# Side-chain swaps in a minibinder against a Nocardia cold shock domain

The target is a cold shock domain-containing protein from Nocardia.

Target sequence: MQGTVKWFDEVKEFGFIAAADGSADLLIEGRDLPEEIRPMLAEGCQVDFEVVVTAKGPTARQVLPVGMRPPAAQPPNADAAAETRARCA

Starting minibinder sequence: MMRLVRDLRAIFRSPRGSRELIEALRRRARETPSAANPLIAAAGMVEEAVEEGDPQEAVEITVAFARMPDERVARIVREVVEEVRRRQ

Structure prediction before any mutation:
Amino acid sequence: MQGTVKWFDEVKEFGFIAAADGSADLLIEGRDLPEEIRPMLAEGCQVDFEVVVTAKGPTARQVLPVGMRPPAAQPPNADAAAETRARCA
Amino acid sequence: MMRLVRDLRAIFRSPRGSRELIEALRRRARETPSAANPLIAAAGMVEEAVEEGDPQEAVEITVAFARMPDERVARIVREVVEEVRRRQ
């Protein structure tokens, strides 16, 4: 699933993603993020993620900027990863 | 801001105050569909902190939601804190 970061509070390490289909806002928690990804999550960053419903409501897991998530059936694409970093930075 | 933190510390001093705040956030989520997900998240994150015995974290989480950029949500959170405090 894809969406766009609405905001992320780096101090308390949580924020929200607006789903691309406009269906809902999804919680994102810093403890579910790799350390290298956290500083890339600024307002407007486009991301891929999985939705898990928890006691905290709809929550985003396995969040990556678009183009950085290695496809399970394909080798990593270095050009796609570079493009994603430029778009999110 | 000083008043918000003082009120939250008082609320989280007791299990009843903690439960009332969590329940009020969940009630407001049911009443306000456009803000439901952030309010559900606030209740769940606060509940987790309380269950882990960390009322200081519960205060900090609530303050973060009361100051979040989405003023619609932030205002509701501040109103809930005032409401719960008045009942004590």
């Amino acid at each position: 699933m894809q969406g766009t970061v609405k905001w992320f509070d780096e101090v308390k390490e949580f924020g929200f993603i607006a789903a691309a289909d406009g269906s809902a806002d999804l919680l994102i928690e810093g403890r579910d993020l790799p350390e290298e990804i956290r500083p890339m999550l600024a307002e407007g960053c486009q991301v891929d993620f999985e939705v898990v419903v928890t006691a905290k409501g709809p929550t985003a897991r396995q969040v990556l900027p678009v183009g950085m998530r290695p496809p399970a059936a394909q080798p990593p694409n270095a050009d796609a990863a570079a493009e994603t970093r430029a778009r999110c930075a | 801001m000083m008043r918000l933190v003082r009120d939250l510390r008082a609320i989280f001093r007791s299990p009843r105050g903690s439960r009332e705040l969590i329940e009020a956030l969940r009630r407001r989520a049911r009443e306000t569909p456009s803000a439901a997900n952030p309010l559900i998240a606030a209740a769940g994150m606060v509940e987790e902190a309380v269950e882990e015995g960390d009322p200081q974290e519960a205060v900090e989480i609530t303050v973060a939601f009361a100051r979040m950029p989405d003023e619609r949500v932030a205002r509701i959170v501040r109103e809930v804190v005032e409401e719960v405090r008045r009942r004590q």

All structures and binding outcomes here come from computation rather than measurement.

## N37S + F65V

How does N37S + F65V compare with the starting design?

This candidate is a better predicted binder and becomes the template, the design that further swaps build on. In binder helix 3, Ser37 keeps asparagine's hydrogen bond to the backbone of target Asp25, and rests against that residue instead of target Pro58. In helix 4, Val65 touches only target Phe14, whereas phenylalanine also reaches Phe16. Neither swap can be credited alone.

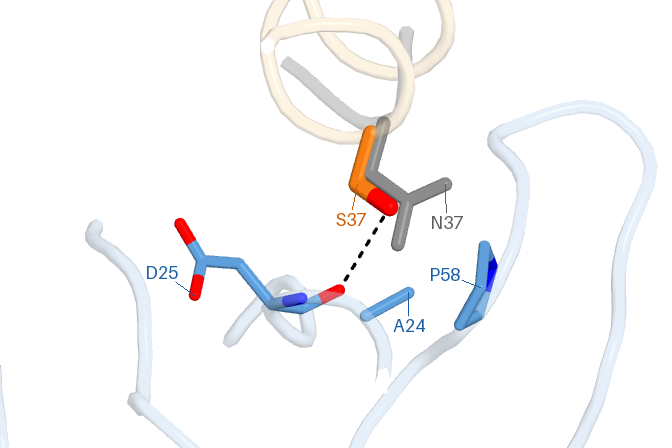
N37S is shown with the old side chain in gray, the new one in orange, and target Ala24, Asp25 and Pro58 in blue. Dashes in these pictures mark polar contacts in a single prediction; the text follows the consensus of the predictions, so the two can differ.

## E57Q

What follows when E57Q removes a charge from binder helix 4?

Predicted binding is reduced, so the template keeps Glu57. Glutamate forms a salt bridge with target Lys12, which the similarly sized but neutral glutamine only grazes. The negative charge is probably what matters.

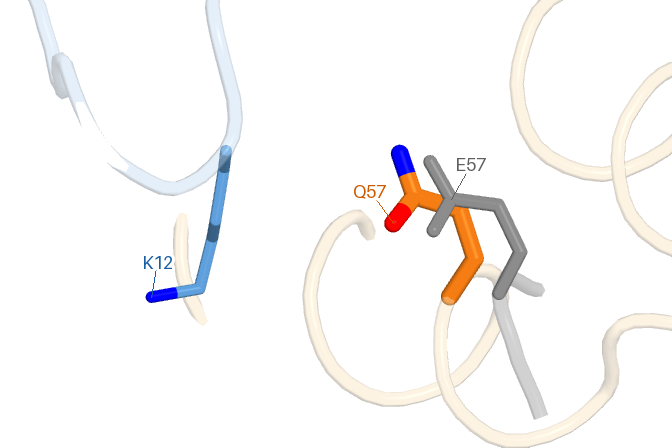
E57Q is shown beside target Lys12.

## M45F

How does an aromatic ring fare in binder helix 3, with M45F?

The candidate scores about level with the template, and Met45 stays. Phenylalanine retains methionine's contacts with target Phe14, Leu27 and Lys56 and adds Glu29. Meanwhile, binder Glu48 loses both its salt bridge to target Arg31 and its unfavorable closeness to Glu29. These gains and losses may cancel.

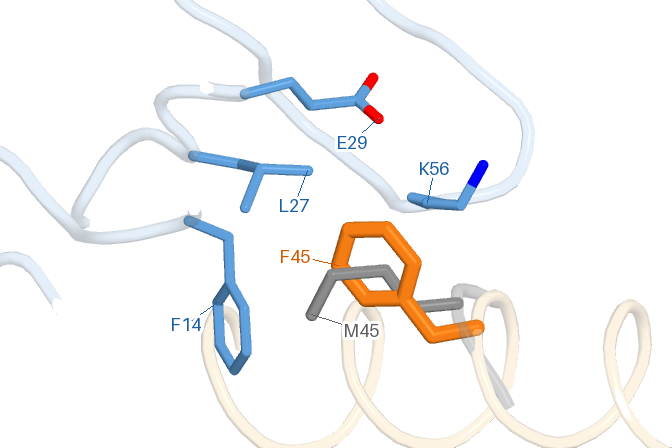
M45F appears with target Phe14, Leu27, Glu29 and Lys56.

## M45E + P69I

What does the pair M45E + P69I do?

The result is expected to be a much weaker binder and is set aside. Binder Glu45 gains a salt bridge with target Lys56, but leaves Phe14 and Leu27 and sits near the target's negative Glu29. In the binder loop, Ile69 keeps proline's contact with target Trp7 and adds Phe16, while binder Ala64 and Met68 lose target Phe14 and Phe16, respectively. Lost nonpolar packing and charge repulsion are plausible causes, though the effect of Ile69 cannot be separated.

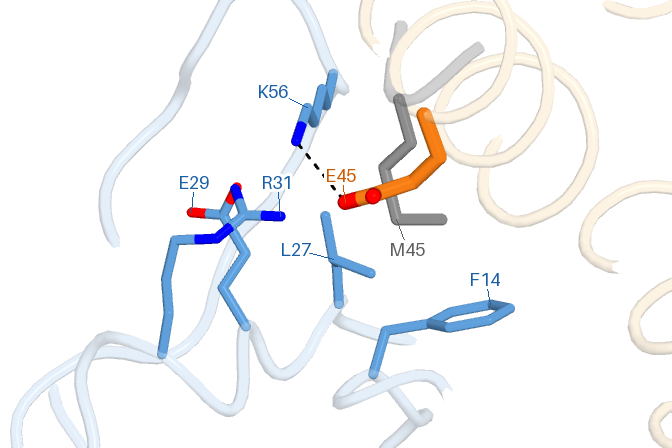
M45E is drawn with target Phe14, Leu27, Glu29, Arg31 and Lys56.

## R26L

Does R26L, in binder helix 2, alter the prediction?

Predicted binding is essentially unchanged, and the template keeps Arg26. Arginine only brushes target Ala55, and leucine makes no lasting contact, so this position seems peripheral.

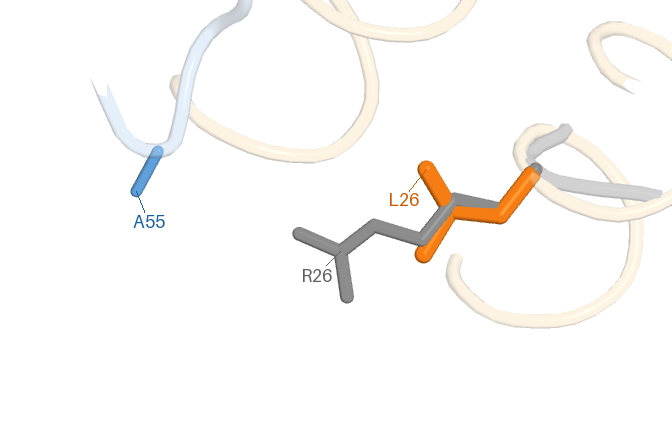
R26L is shown with target Ala55.

## A41D + V65K

What happens when A41D + V65K introduces two charges?

This candidate scores far below the template and is dropped. Binder Ala41 normally lies against target Phe16 and Leu27, with a backbone hydrogen bond to Lys56, while binder Val65 meets target Phe14. The altered binder cannot be placed reliably on the target, so its contacts are unknown. Charges are costly to bury against nonpolar surfaces, and either swap could be responsible.

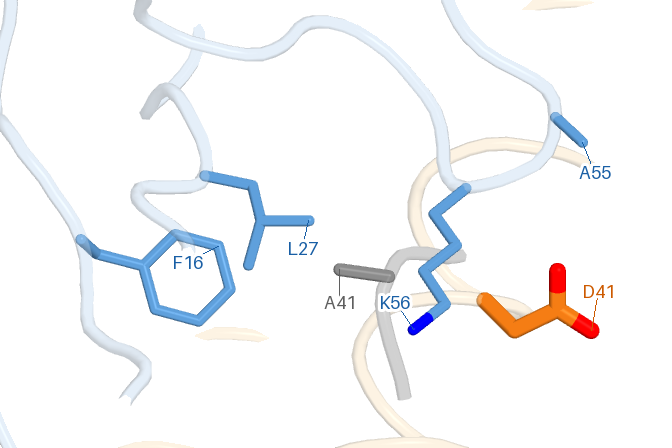
A41D appears with target Phe16, Leu27, Ala55 and Lys56.

## M45L

How does a branched side chain compare, with M45L?

Predicted binding improves, and Leu45 enters the template. It keeps methionine's contacts with target Phe14 and Lys56 but not Leu27, and binder Ser37 stops resting against target Asp25. The contacts alone do not explain the gain. Leucine is less flexible than methionine and may give up less freedom on binding.

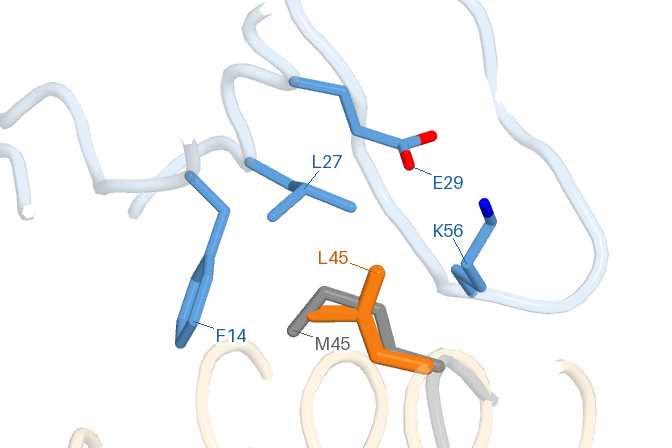
M45L is drawn with target Phe14, Leu27, Glu29 and Lys56.

## L45E

What is the effect of L45E on its own?

It gives a far poorer predicted binder, so Leu45 remains. Glutamate forms a salt bridge with target Lys56, but loses Phe14 and approaches the like charge of Glu29. Binder Glu48 also parts from target Arg31 and Glu29. The new ion pair apparently cannot make up for placing an acid beside an aromatic ring and another acid.

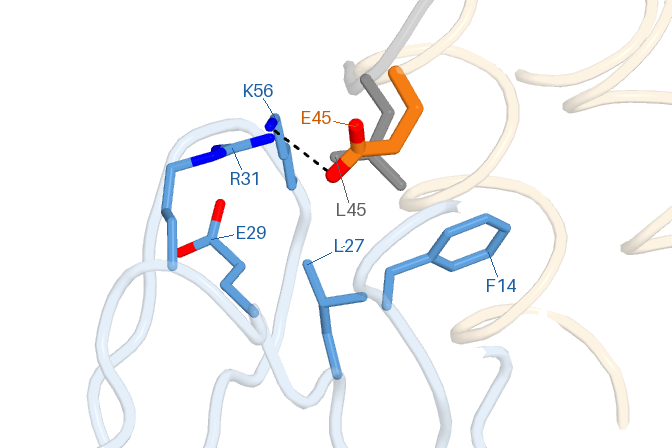
L45E is shown with target Phe14, Leu27, Glu29, Arg31 and Lys56.

## S37P

Where does S37P stand against the template?

It scores far below, and Ser37 is retained. Proline touches target Ala24 and Asp25 but lacks serine's hydrogen bond to the Asp25 backbone. Having neither a hydroxyl nor a backbone NH, proline cannot donate such a bond, which likely contributes to the drop.

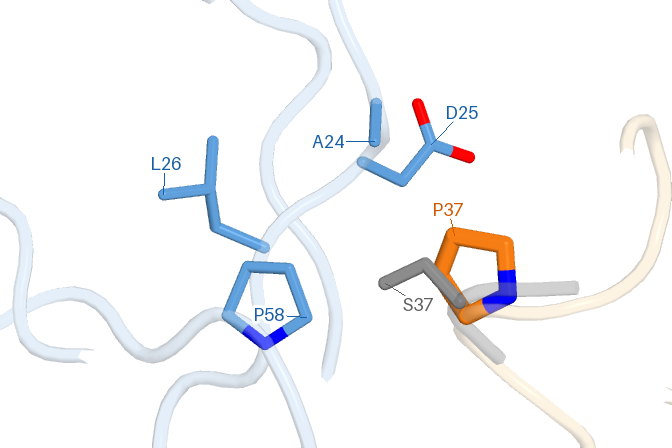
S37P appears with target Ala24, Asp25, Leu26 and Pro58.

## S37H

And what about S37H at the same position?

Predicted binding is greatly reduced, so serine again stays. Histidine hydrogen bonds to the backbones of target Asp25 and Pro58, and also contacts Phe16, Leu26, Leu27 and Gly57. Binder Asp70, however, loses its salt bridge to target Lys6, along with its proximity to Asp25. More contacts need not mean a better fit, and the ring may crowd a site suited to a small polar residue.

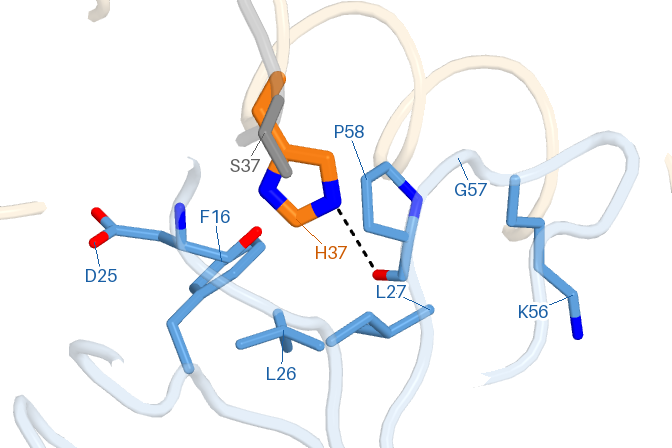
S37H is drawn with target residues including Phe16, Asp25, Leu27 and Pro58.

## L45Q + D70Y

How does the template respond to L45Q + D70Y?

The candidate is expected to be a much weaker binder, and neither swap is kept. Binder Gln45 still meets target Phe14 and Lys56 and adds a hydrogen bond to Glu29. In the binder loop, Tyr70 leans on target Lys6, giving up aspartate's salt bridge but avoiding its repulsion with Asp25. Binder Ala64 loses target Phe14. Polarity at position 45, the missing salt bridge or both may be to blame.

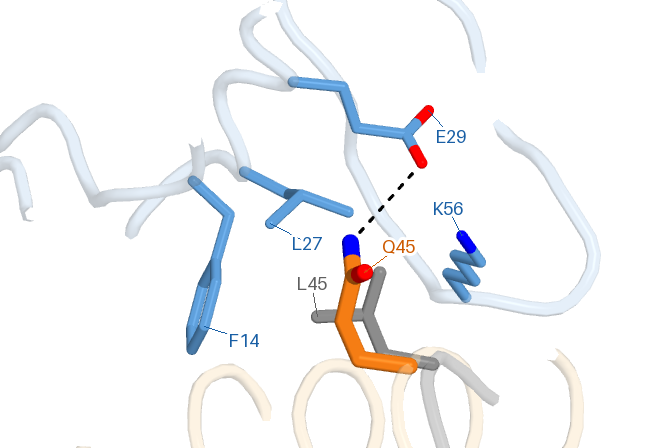
L45Q is shown with target Phe14, Leu27, Glu29 and Lys56.

## M68F

What does M68F do in the binder loop?

It makes a much poorer predicted binder, leaving Met68 in place. Phenylalanine preserves the contacts with target Trp7 and Phe16 and adds Lys6. Yet binder Ala64 loses target Trp7, and binder Asp70 no longer pairs with target Lys6 or sits near Asp25. The rigid ring may displace neighbors that flexible methionine accommodates.

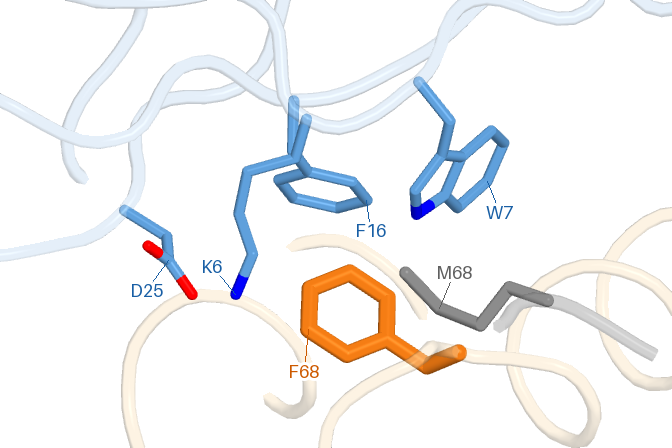
M68F appears with target Lys6, Trp7, Phe16 and Asp25.

## I40S

How does I40S, in binder helix 3, turn out?

Predicted binding is sharply reduced, and the template keeps Ile40. Isoleucine lies against target Lys56, which serine scarcely reaches. Lysine has a long hydrocarbon stem beneath its charge, and a sizable nonpolar partner probably covers it better.

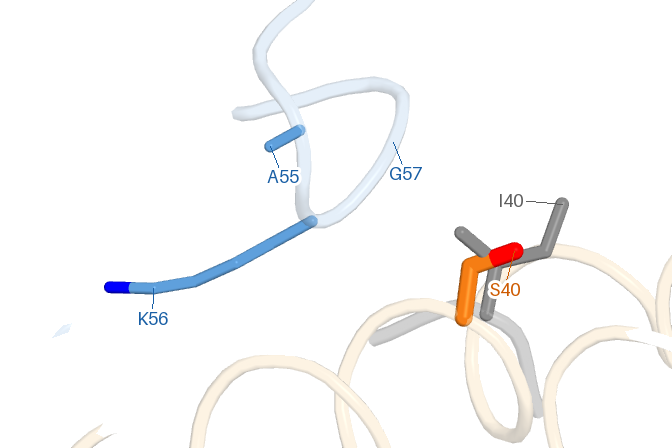
I40S is drawn with target Ala55, Lys56 and Gly57.

## A41Q

What comes of A41Q, one position along?

This candidate scores far below the template, so Ala41 stays. No dependable bound arrangement emerges with glutamine. Alanine's methyl group sits against target Phe16 and Leu27, suggesting a snug nonpolar spot with little room for a long polar side chain.

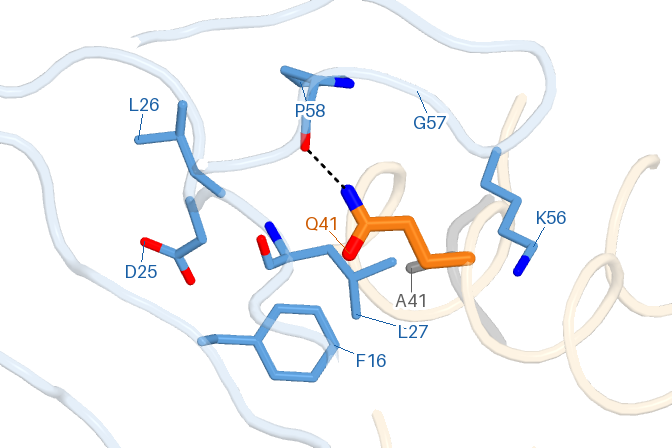
A41Q is shown with target residues including Phe16, Asp25, Leu27 and Lys56.

## I40G + L45M

How do the swaps I40G + L45M fare together?

The pair gives a poorer predicted binder and is not adopted. Binder Gly40 nearly loses target Lys56, while Met45 regains target Leu27 and binder Ala64 loses target Trp7. Both swaps may contribute, since methionine alone scores below leucine and glycine removes isoleucine's packing. The contacts do not explain why the drop is milder than with I40S.

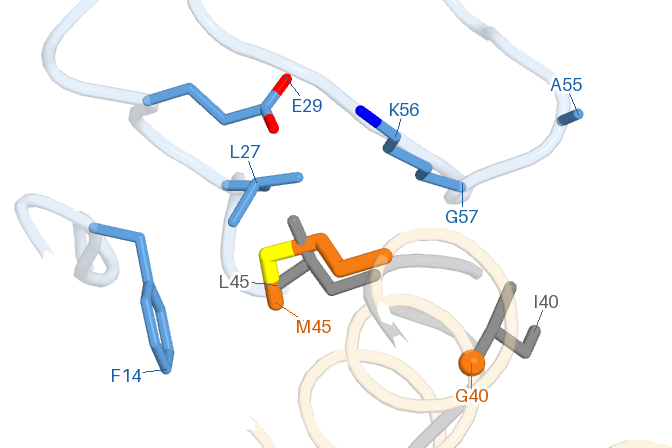
I40G + L45M appears with target Phe14, Leu27, Glu29, Ala55, Lys56 and Gly57.

## P38N

What changes with P38N in binder helix 3?

The candidate is expected to be a stronger binder and becomes the template. Asparagine keeps proline's contacts with target Phe16 and Asp25 and adds a hydrogen bond to Asp25. Binder Arg72 also gains a salt bridge to that aspartate, and binder Ser37 now touches target Pro58. Giving the target's acid more polar partners plausibly explains the gain.

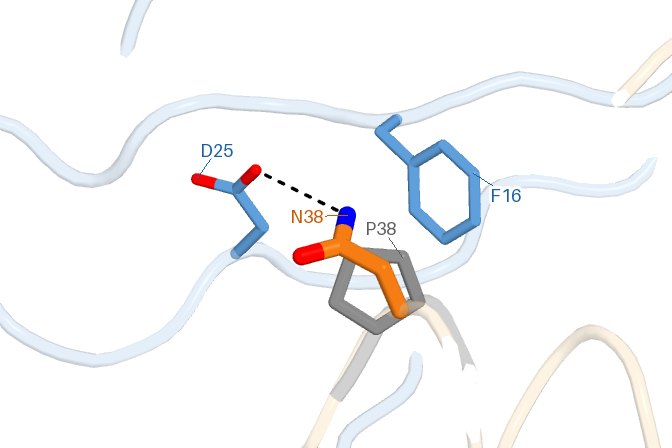
P38N is drawn with target Phe16 and Asp25.

## E48R

What does reversing a charge in binder helix 3 with E48R do?

Predicted binding stays about the same, and Glu48 is kept. Glutamate forms salt bridges with target Arg31 and Lys56 while sitting near Glu29. Arginine does the opposite, pairing with target Glu29 while facing the positive residues. This mixed patch seems to offer either charge a similar balance.

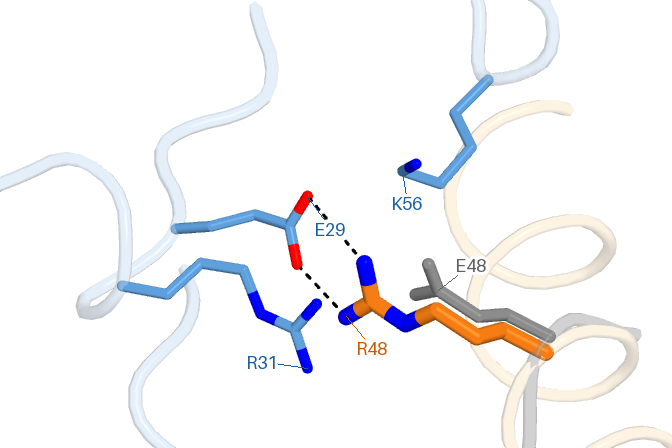
E48R is shown with target Glu29, Arg31 and Lys56.

## The resulting design and the target's preferences

The best design overall carries N37S + P38N + M45L + F65V and is a far better predicted binder than the start, with a confidently modelled interface.

Final sequence: MMRLVRDLRAIFRSPRGSRELIEALRRRARETPSAASNLIAAAGLVEEAVEEGDPQEAVEITVAVARMPDERVARIVREVVEEVRRRQ

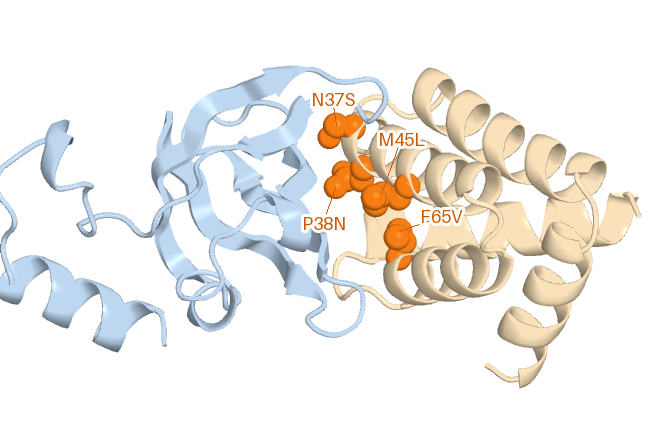
The whole final complex shows the target in pale blue, the binder in pale orange and the side chains that differ from the start as orange spheres.

The predictions favor nonpolar cover for target Trp7, Phe14, Phe16, Leu27 and the stem of Lys56. On the binder, that means bulky Ile40, tiny Ala41, flexible Met68 and a hydrophobic residue at 45, where leucine leads methionine and phenylalanine. Binder Ile61, Ala64, Val65 and Pro69 complete this surface, though none is tested alone.

Around that core, they favor a small hydrogen bond donor at binder position 37 and asparagine at 38, both engaging target Asp25, plus an acid at binder position 57 for target Lys12. Binder positions 26 and 48 tolerate the swaps tried.

The binder changes they disfavor are an acid at 45, a small residue at 40, a larger polar residue at 41, proline or histidine at 37, and phenylalanine at 68, even when such a swap adds contacts.